# Changing a nanobody's interface with a Bacillus thuringiensis aspartate phosphatase

Target, the aspartate phosphatase (possibly one domain of it): MRHVSEVTKNNPNHFKAFFVEAYEYYKINDHNYTDQLIQKGLKLSNDFNNQEFQHRFKILKALNNKVPTLTLETSISEGITYFKQEKLWECVKEYADILALKFYEENNHNKASQYFYMSNTAQKNELEKGALK

Starting nanobody (VHH): EVQLLESGGGLVQPGGSLRLSCAASGRTFSILFLAWFRQAPGKERELVSEISIGGSIDYADSVKGRFTISRDNSKNTLYLQMNSLKPEDTAVYYCNAFSLSGGRISEYWGQGTLVTVSS

Folding the sequences together gives this model.
Amino acid sequence: MRHVSEVTKNNPNHFKAFFVEAYEYYKINDHNYTDQLIQKGLKLSNDFNNQEFQHRFKILKALNNKVPTLTLETSISEGITYFKQEKLWECVKEYADILALKFYEENNHNKASQYFYMSNTAQKNELEKGALK
Amino acid sequence: EVQLLESGGGLVQPGGSLRLSCAASGRTFSILFLAWFRQAPGKERELVSEISIGGSIDYADSVKGRFTISRDNSKNTLYLQMNSLKPEDTAVYYCNAFSLSGGRISEYWGQGTLVTVSS
């Protein structure tokens, strides 16, 4: 049997795996099991100081708890600040799209437009990032 | 695949102590979480304590200060030291594991060991 070793410090797959599984259960509306997986994923991402997944789990928790859109905006904005800093433009696009759609459905077209613009800008930045490399 | 086998349950008087063991076996690449759950008759299964691969530990409020979780990585064994036992601790205690293999998370349960706290 293989012993668990320093692999866990340098293996990002364990909190990613929890996120993927949590999202699958979120999609089928199993909110209790989703919350369990989120808590485990947060514990691991905190243990290994991974801020990208700390933000992704906090946002998924807000989605799973069906918090009001303004509360969700707070969590997503904190994540987007980090994602922009780290040039994770696909994350910026993904979460901006979530807010844009929710504000659109709530007839807050000013905020919906702002987040659609942010999403489009992130997509352009992702293309530019690949060209520079 | 992981197989979990609990042992160490029994009958004990209030204020007594027991030590539960859970031996994990099988072909696994990583065991990310090990936990003890319990289920009293007519009640839902509840988390007692959990330890992560990173060493983080959680306890249910009802057992803090009385129960201690630990693991022996060389033997792939999880322990629960239960002190100051109360009648409300009477339950079947289950070992639980989350493992990572092939990029996927799998959850495993043992068959349980009975703890009865009665005078």

The site is largely helical. On the target, F18 and L44 offer nonpolar surface, with H14, A17 and Y33 nearby, alongside the charged E21, K40, K43 and D47. The nanobody meets the nonpolar part with CDR1 and CDR3, and the charges mainly with CDR2. Numbering runs sequentially along each chain, without an antibody scheme.

All structures and outcomes here are a model's predictions, and none has been verified by experiment. Each variant is built on and compared with the baseline, the best design up to that point.

## I53->M and S56->G

In CDR2, I53 only grazes the target's L44, while S56 lies against its K43 and hydrogen-bonds to its D47. The changes are predicted to hurt binding badly, and the baseline stays. The model cannot place this variant reliably. Glycine removes the hydroxyl and loosens the backbone, a plausible cost, though methionine may contribute.

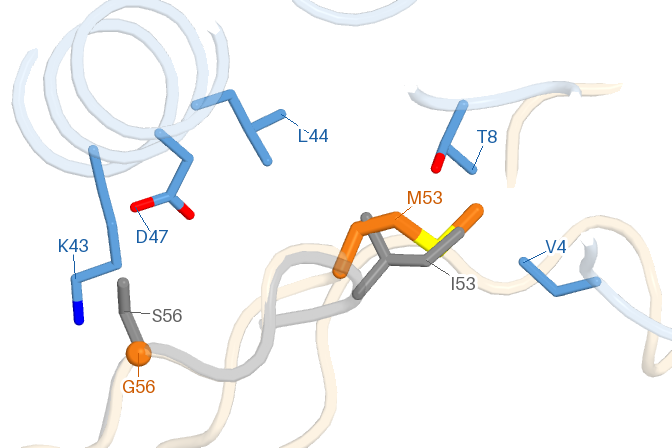
I53->M and S56->G laid onto the earlier pose near target K43, L44 and D47, with old side chains gray, new ones orange and target residues blue. Dashes in these pictures mark polar contacts in a single prediction; the text follows the consensus of the predictions, so the two can differ.

## S56->T and I105->L

S56 is a hydrogen-bond partner of the target's D47, and I105 in CDR3 covers the target's A17, F18 and E21. This pair is expected to weaken the complex greatly and is dropped. No dependable pose emerges. Both changes are conservative, but each alters side-chain branching, which might matter in a close fit.

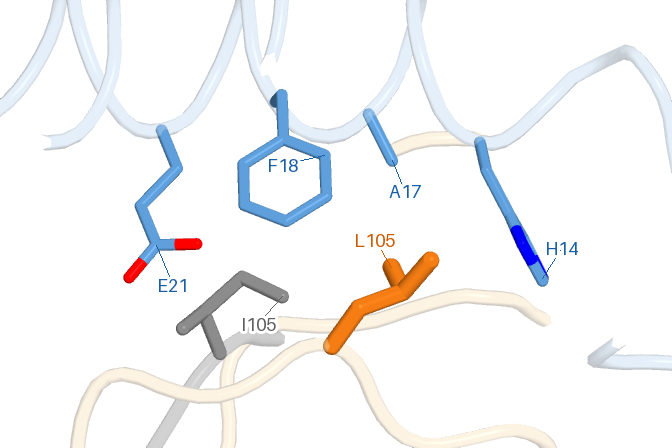
I105->L beside target H14, A17, F18 and E21.

## I53->V and G103->E

Both positions are peripheral: I53 brushes the target's L44, and G103 in CDR3 its A17. Where these changes are made, predicted affinity falls steeply, so neither is kept. The variant has no settled placement, and such faint starting contacts do not explain the loss.

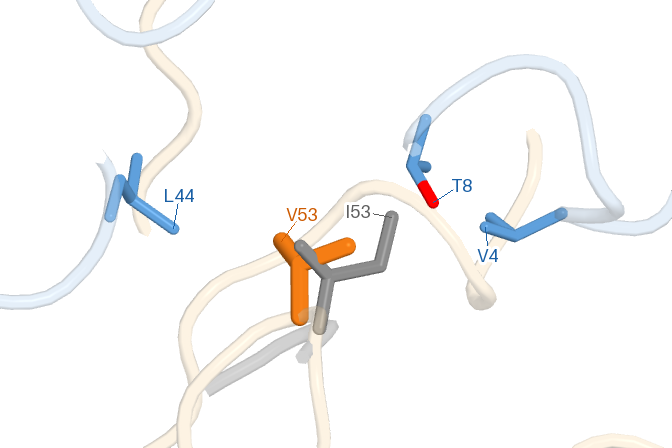
I53->V laid onto the earlier pose near target V4, T8 and L44.

## S30->D and E50->W

S30 in CDR1 has no consistent contact, whereas E50 in CDR2 forms a salt bridge with the target's K40. If we introduce both changes, the model gives much looser binding, and the baseline stands. The binding geometry becomes uncertain. A likely contributor is tryptophan, which puts a bulky, neutral ring where the lysine had a counter-charge.

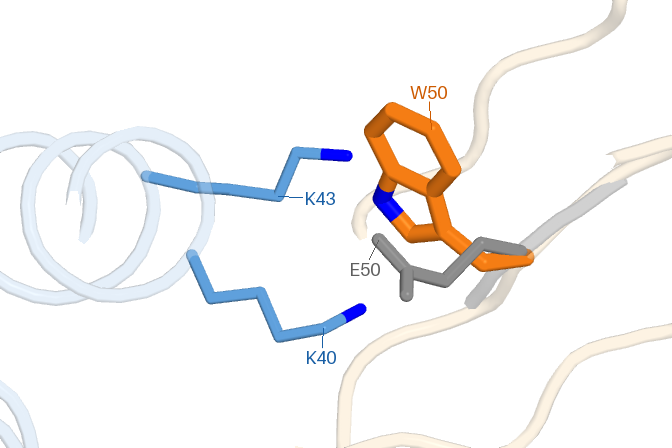
E50->W laid onto the earlier pose near target K40 and K43.

## S52->N and F98->E

S52 in CDR2 hydrogen-bonds to the target's D47, and F98 in CDR3 rests against its F18 and K40. The changes severely hurt computed binding and are discarded. The model finds no convincing arrangement. Glutamate could in principle pair with the lysine, but a charge against the target's phenylalanine is probably costly, and asparagine may not reproduce the serine's bond.

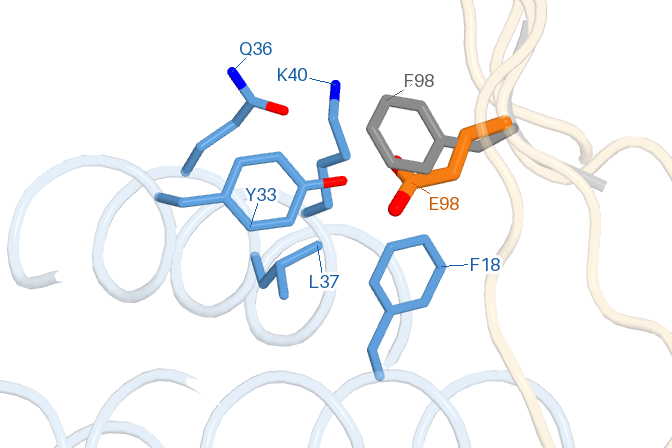
F98->E laid onto the earlier pose near target F18, Y33, L37 and K40.

## D58->V and F98->L

D58 makes a salt bridge from CDR2 to the target's K43, and F98 lies on the target's F18 and K40. We should expect a far weaker complex from this pair, so the baseline is unchanged. No pose can be trusted. Valine cannot make the ion pair and leucine lacks the flat ring, so either could be responsible.

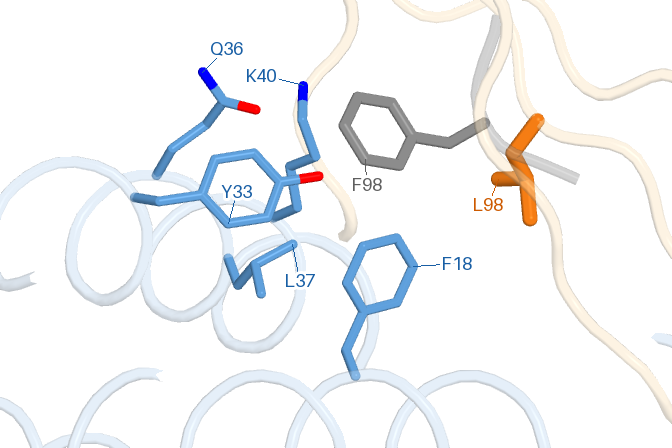
F98->L laid onto the earlier pose near target F18, Y33, L37 and K40.

## F29->D and I105->L

F29 in CDR1 makes no lasting contact, while I105 sits over the target's A17, F18 and E21. With these changes, modelled affinity drops sharply, and we keep the baseline. The placement is unreliable. Phenylalanine at this point in CDR1 often supports the loop from within, so aspartate might disturb its shape, though the leucine's share is unknown.

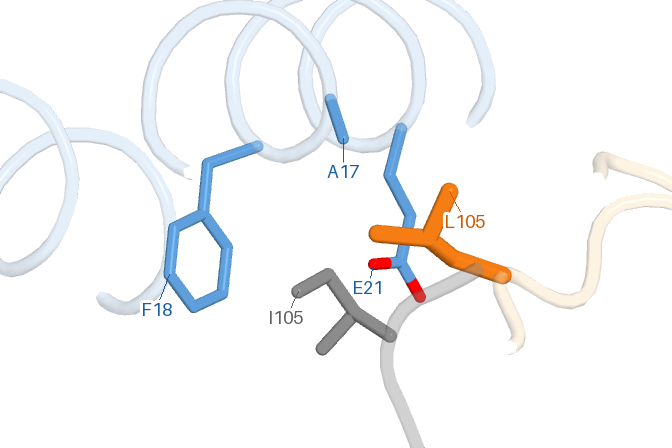
I105->L beside target A17, F18 and E21.

## I31->F and I105->L

I31 in CDR1 has no regular partner on the target, and I105 again starts on the target's A17, F18 and E21. Introducing both changes gives much looser predicted binding, and they are set aside. The model settles on no pose. A larger ring might crowd CDR1, but the contacts offer no explanation.

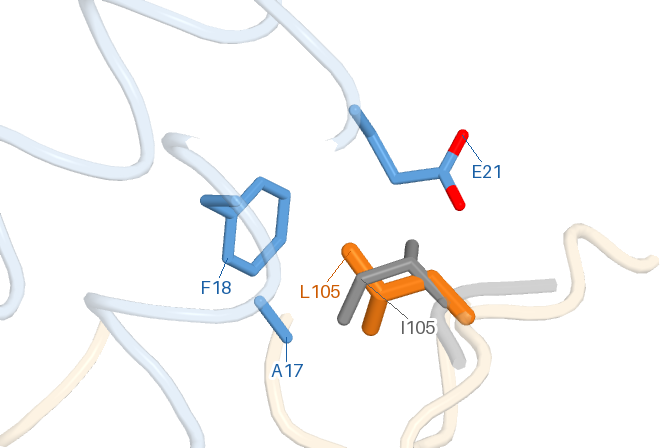
I105->L laid onto the earlier pose near target A17, F18 and E21.

## G103->D and I105->L

Within CDR3, G103 just reaches the target's A17, and I105 contacts its A17, F18 and E21. The changes are predicted to help binding, and this variant becomes the baseline.

D103 still only skims A17, and L105 keeps the isoleucine's partners. The pose shifts, however, and the binder's S52 now also leans on the target's K43. Leucine at 105 is evidently acceptable in this setting, despite its showing with other changes. Aspartate may restrict the loop to a useful shape, but it is not tested alone, so the gain belongs to the pair.

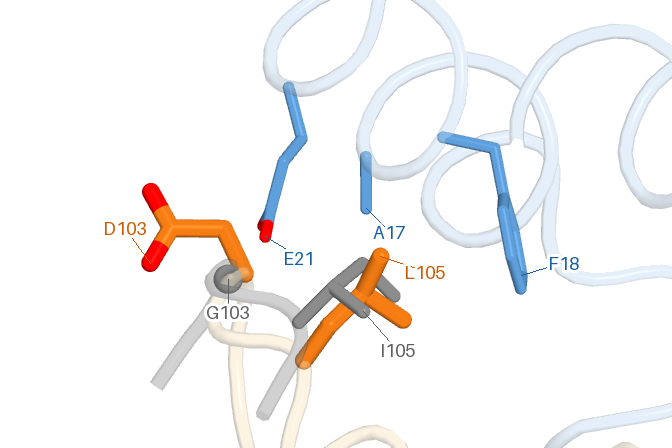
I105->L and G103->D beside target A17, F18 and E21.

## F98->Y and D103->I

F98 lies against the target's F18 and K40, and D103 is at the fringe of its A17. These changes are expected to weaken the complex markedly, so F98 and D103 stay. There is no reliable pose to inspect. Tyrosine's hydroxyl may lack a partner, or the beta-branched isoleucine may suit the loop poorly.

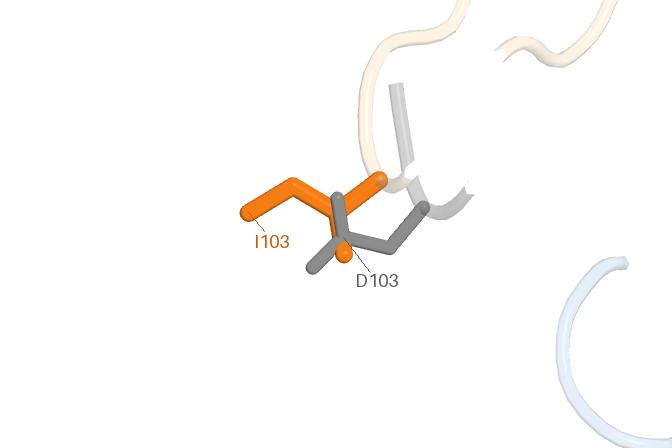
D103->I laid onto the earlier pose, with no target residue close enough to be drawn.

## F98->L and L105->R

Both old residues contact the target's F18, with F98 also reaching its K40 and L105 its A17 and E21. Where both are replaced, computed affinity plunges, and the baseline holds. The model cannot position the nanobody with confidence. Arginine might seem a match for E21, but the pair probably strips too much nonpolar cover from F18.

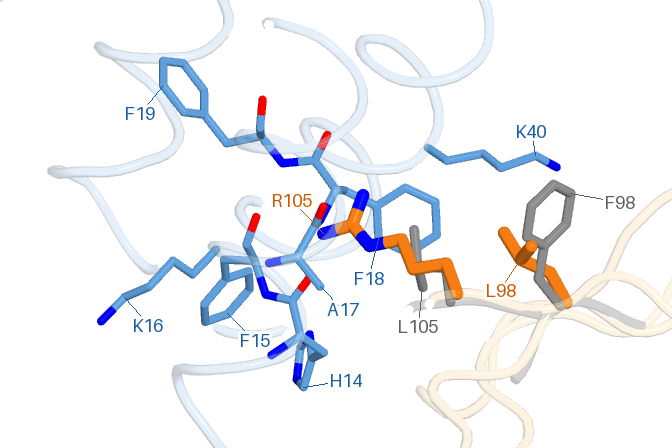
L105->R and F98->L laid onto the earlier pose near target A17, F18 and K40.

## L100->V and L105->I

In CDR3, L100 rests on the target's H14, and L105 on its A17, F18 and E21. If we shorten the first and return the second to isoleucine, we see far looser modelled binding, so both leucines remain. No clear pose forms. Valine may fall short of the histidine, and the reversal may undo part of the earlier gain.

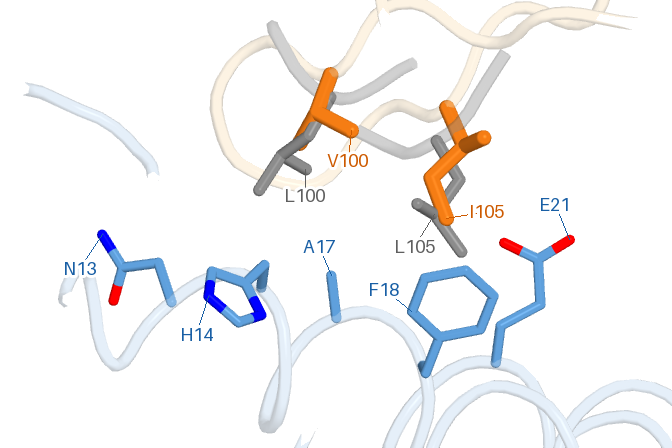
L100->V and L105->I laid onto the earlier pose near target H14, A17, F18 and E21.

## F29->Y and G54->L

F29 has no persistent contact, and G54 in CDR2 lightly meets the target's D47 and F48. The changes hurt predicted binding and are not carried forward.

Y29 grazes the target's R2 and T8, L54 settles against D47 and F48, and the binder's E107 regains a hydrogen bond to the target's Y33 that it had at the start. Meanwhile, the binder's I53 loses the target's F48, and L105 loses the target's A17. The added bulk may displace existing packing, so new contacts need not mean a better fit.

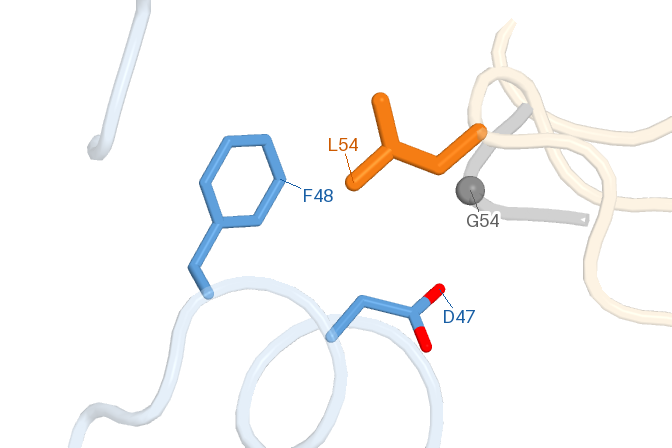
G54->L beside target D47 and F48.

## L32->F and S52->D

L32 in CDR1 contacts the target's H14, while S52 lies against its K43 and hydrogen-bonds to its D47. Expect a much weaker complex here, leaving the baseline in place. The variant lacks a credible pose. Aspartate would face another carboxylate at D47, a likely repulsion even with K43 nearby, and phenylalanine may be too large beside H14.

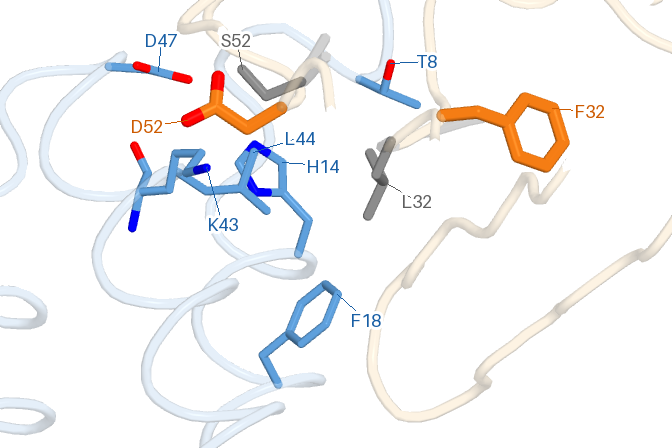
S52->D and L32->F laid onto the earlier pose near target H14, F18, K43 and D47.

## F33->Y and E50->L

F33 in CDR1 sits among the target's F18, K40, K43 and L44, and E50 pairs with that same K40. With both changed, predicted affinity slips a long way, and the variant is dropped. Its placement is unresolved. Leucine removes the salt bridge, as tryptophan did, while tyrosine may push a hydroxyl into a tight, largely nonpolar space.

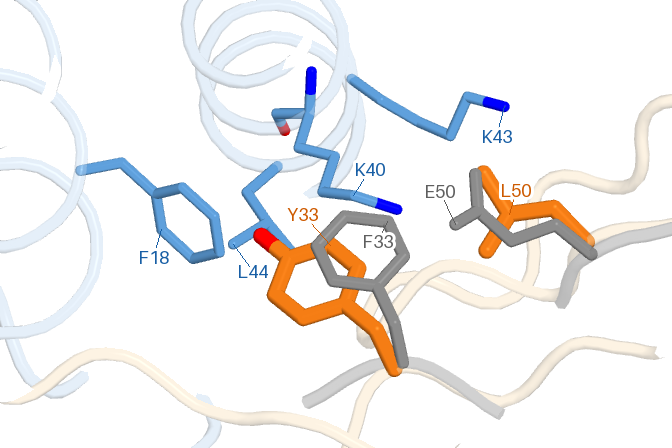
F33->Y and E50->L laid onto the earlier pose near target F18, K40, K43 and L44.

## F98->W and L105->P

F98 contacts the target's F18 and K40, and L105 its A17, F18 and E21. If we introduce these changes, the model gives tighter binding, and the variant becomes the baseline.

W98 keeps F18 and K40 and extends to the target's Y33 and L37. P105 holds F18 and E21 but gives up A17. Elsewhere, the binder's F29 backbone hydrogen-bonds to the target's T8, and I53 gains the target's T8 and K9, while S52 stops leaning on the target's K43. The indole probably fills space that phenylalanine leaves open, and proline may stiffen CDR3 while staying nonpolar. Their separate contributions are unknown.

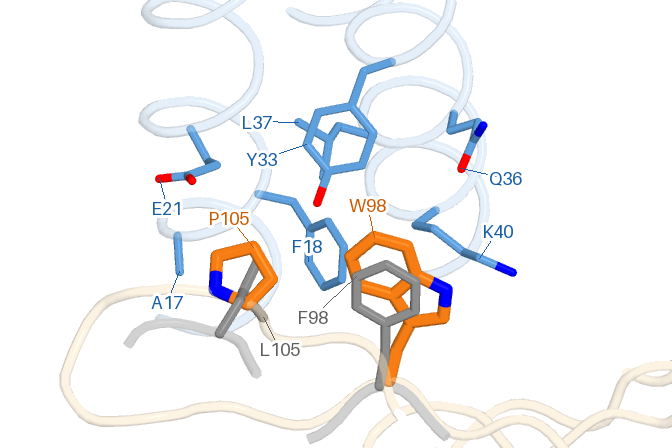
F98->W and L105->P beside target F18, E21, Y33, L37 and K40.

## S30->V and S106->Y

S30 now brushes the target's T8, and S106 in CDR3 has no stable contact. The changes are computed to hurt binding heavily, so both serines stay. The model offers no firm pose. The contacts say little about why, though larger side chains could disturb the neighboring F29 and P105 of the binder.

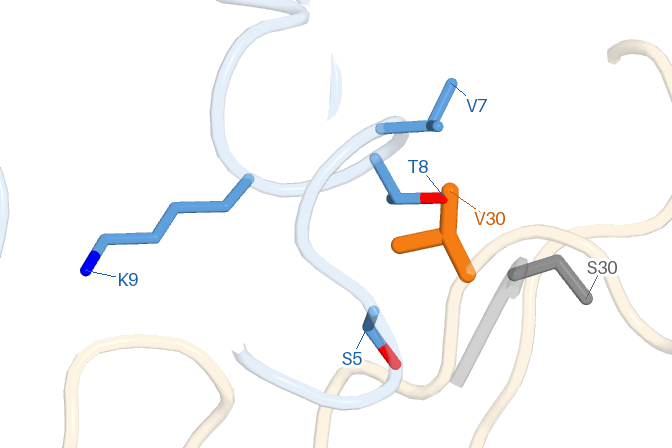
S30->V laid onto the earlier pose near target S5, V7, T8 and K9.

## D58->M and L100->F

D58 is paired with the target's K43, and L100 lies on its H14. These changes are expected to weaken the complex substantially, and the baseline is retained. Again the placement is uncertain. Methionine, like valine earlier, forfeits the salt bridge, and phenylalanine may crowd the histidine.

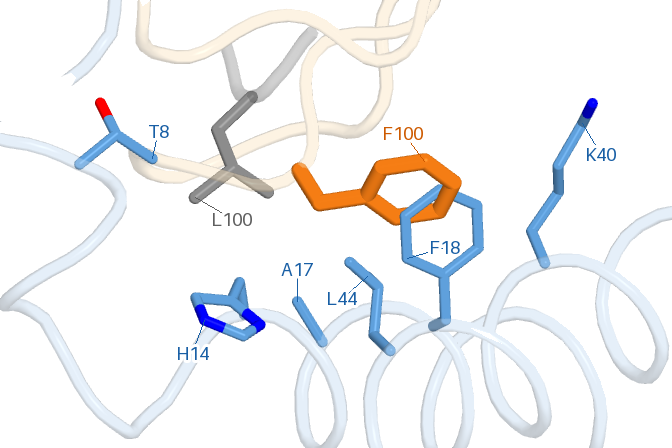
L100->F laid onto the earlier pose near target H14, A17 and F18.

## The resulting design

The best design overall is the F98->W and L105->P variant: EVQLLESGGGLVQPGGSLRLSCAASGRTFSILFLAWFRQAPGKERELVSEISIGGSIDYADSVKGRFTISRDNSKNTLYLQMNSLKPEDTAVYYCNAWSLSGDRPSEYWGQGTLVTVSS

Relative to the start, it carries F98->W, G103->D and I105->P. It is predicted to bind far better, although the modelled interface is only moderately confident.

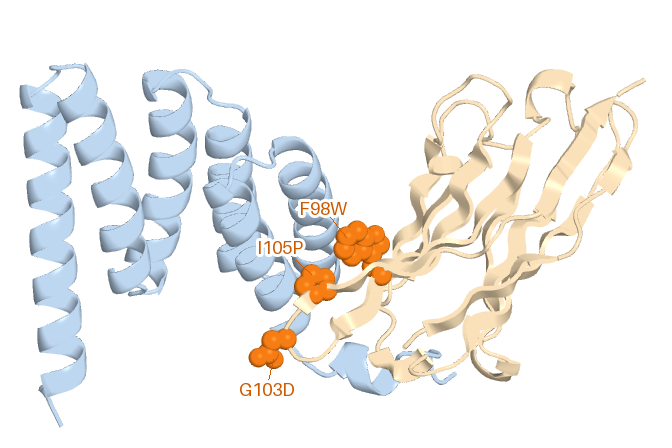
The whole final complex, with the target pale blue, the binder pale orange and side chains that differ from the start as orange spheres.

## What this target wants from a binder

The predictions favor nonpolar cover around the target's F18, supplied by the binder's L32, F33, W98 and P105. Position 98 does best with tryptophan, which also reaches the target's Y33 and L37, in company with a compact proline at 105. Leucine suits position 100 against the target's H14, and I53 extends the packing to the target's S5, T8, K9 and F48.

Around this core, the model favors complementary charges: the binder's E50 with the target's K40, D58 with K43, and R104 with E21, although R104 is never varied. Small hydroxyl side chains at 52 and 56 hydrogen-bond to the target's D47. Aspartate at 103 belongs to the favored combination despite making little contact.

The predictions argue against removing the acids at 50 and 58, putting charged residues at 98 or 105, facing the target's D47 with another acid, or adding bulk at the rim merely to gain contacts. Every variant changes two positions, so these preferences are inferences about combinations, and as leucine at 105 shows, the same change can fare very differently with a different partner.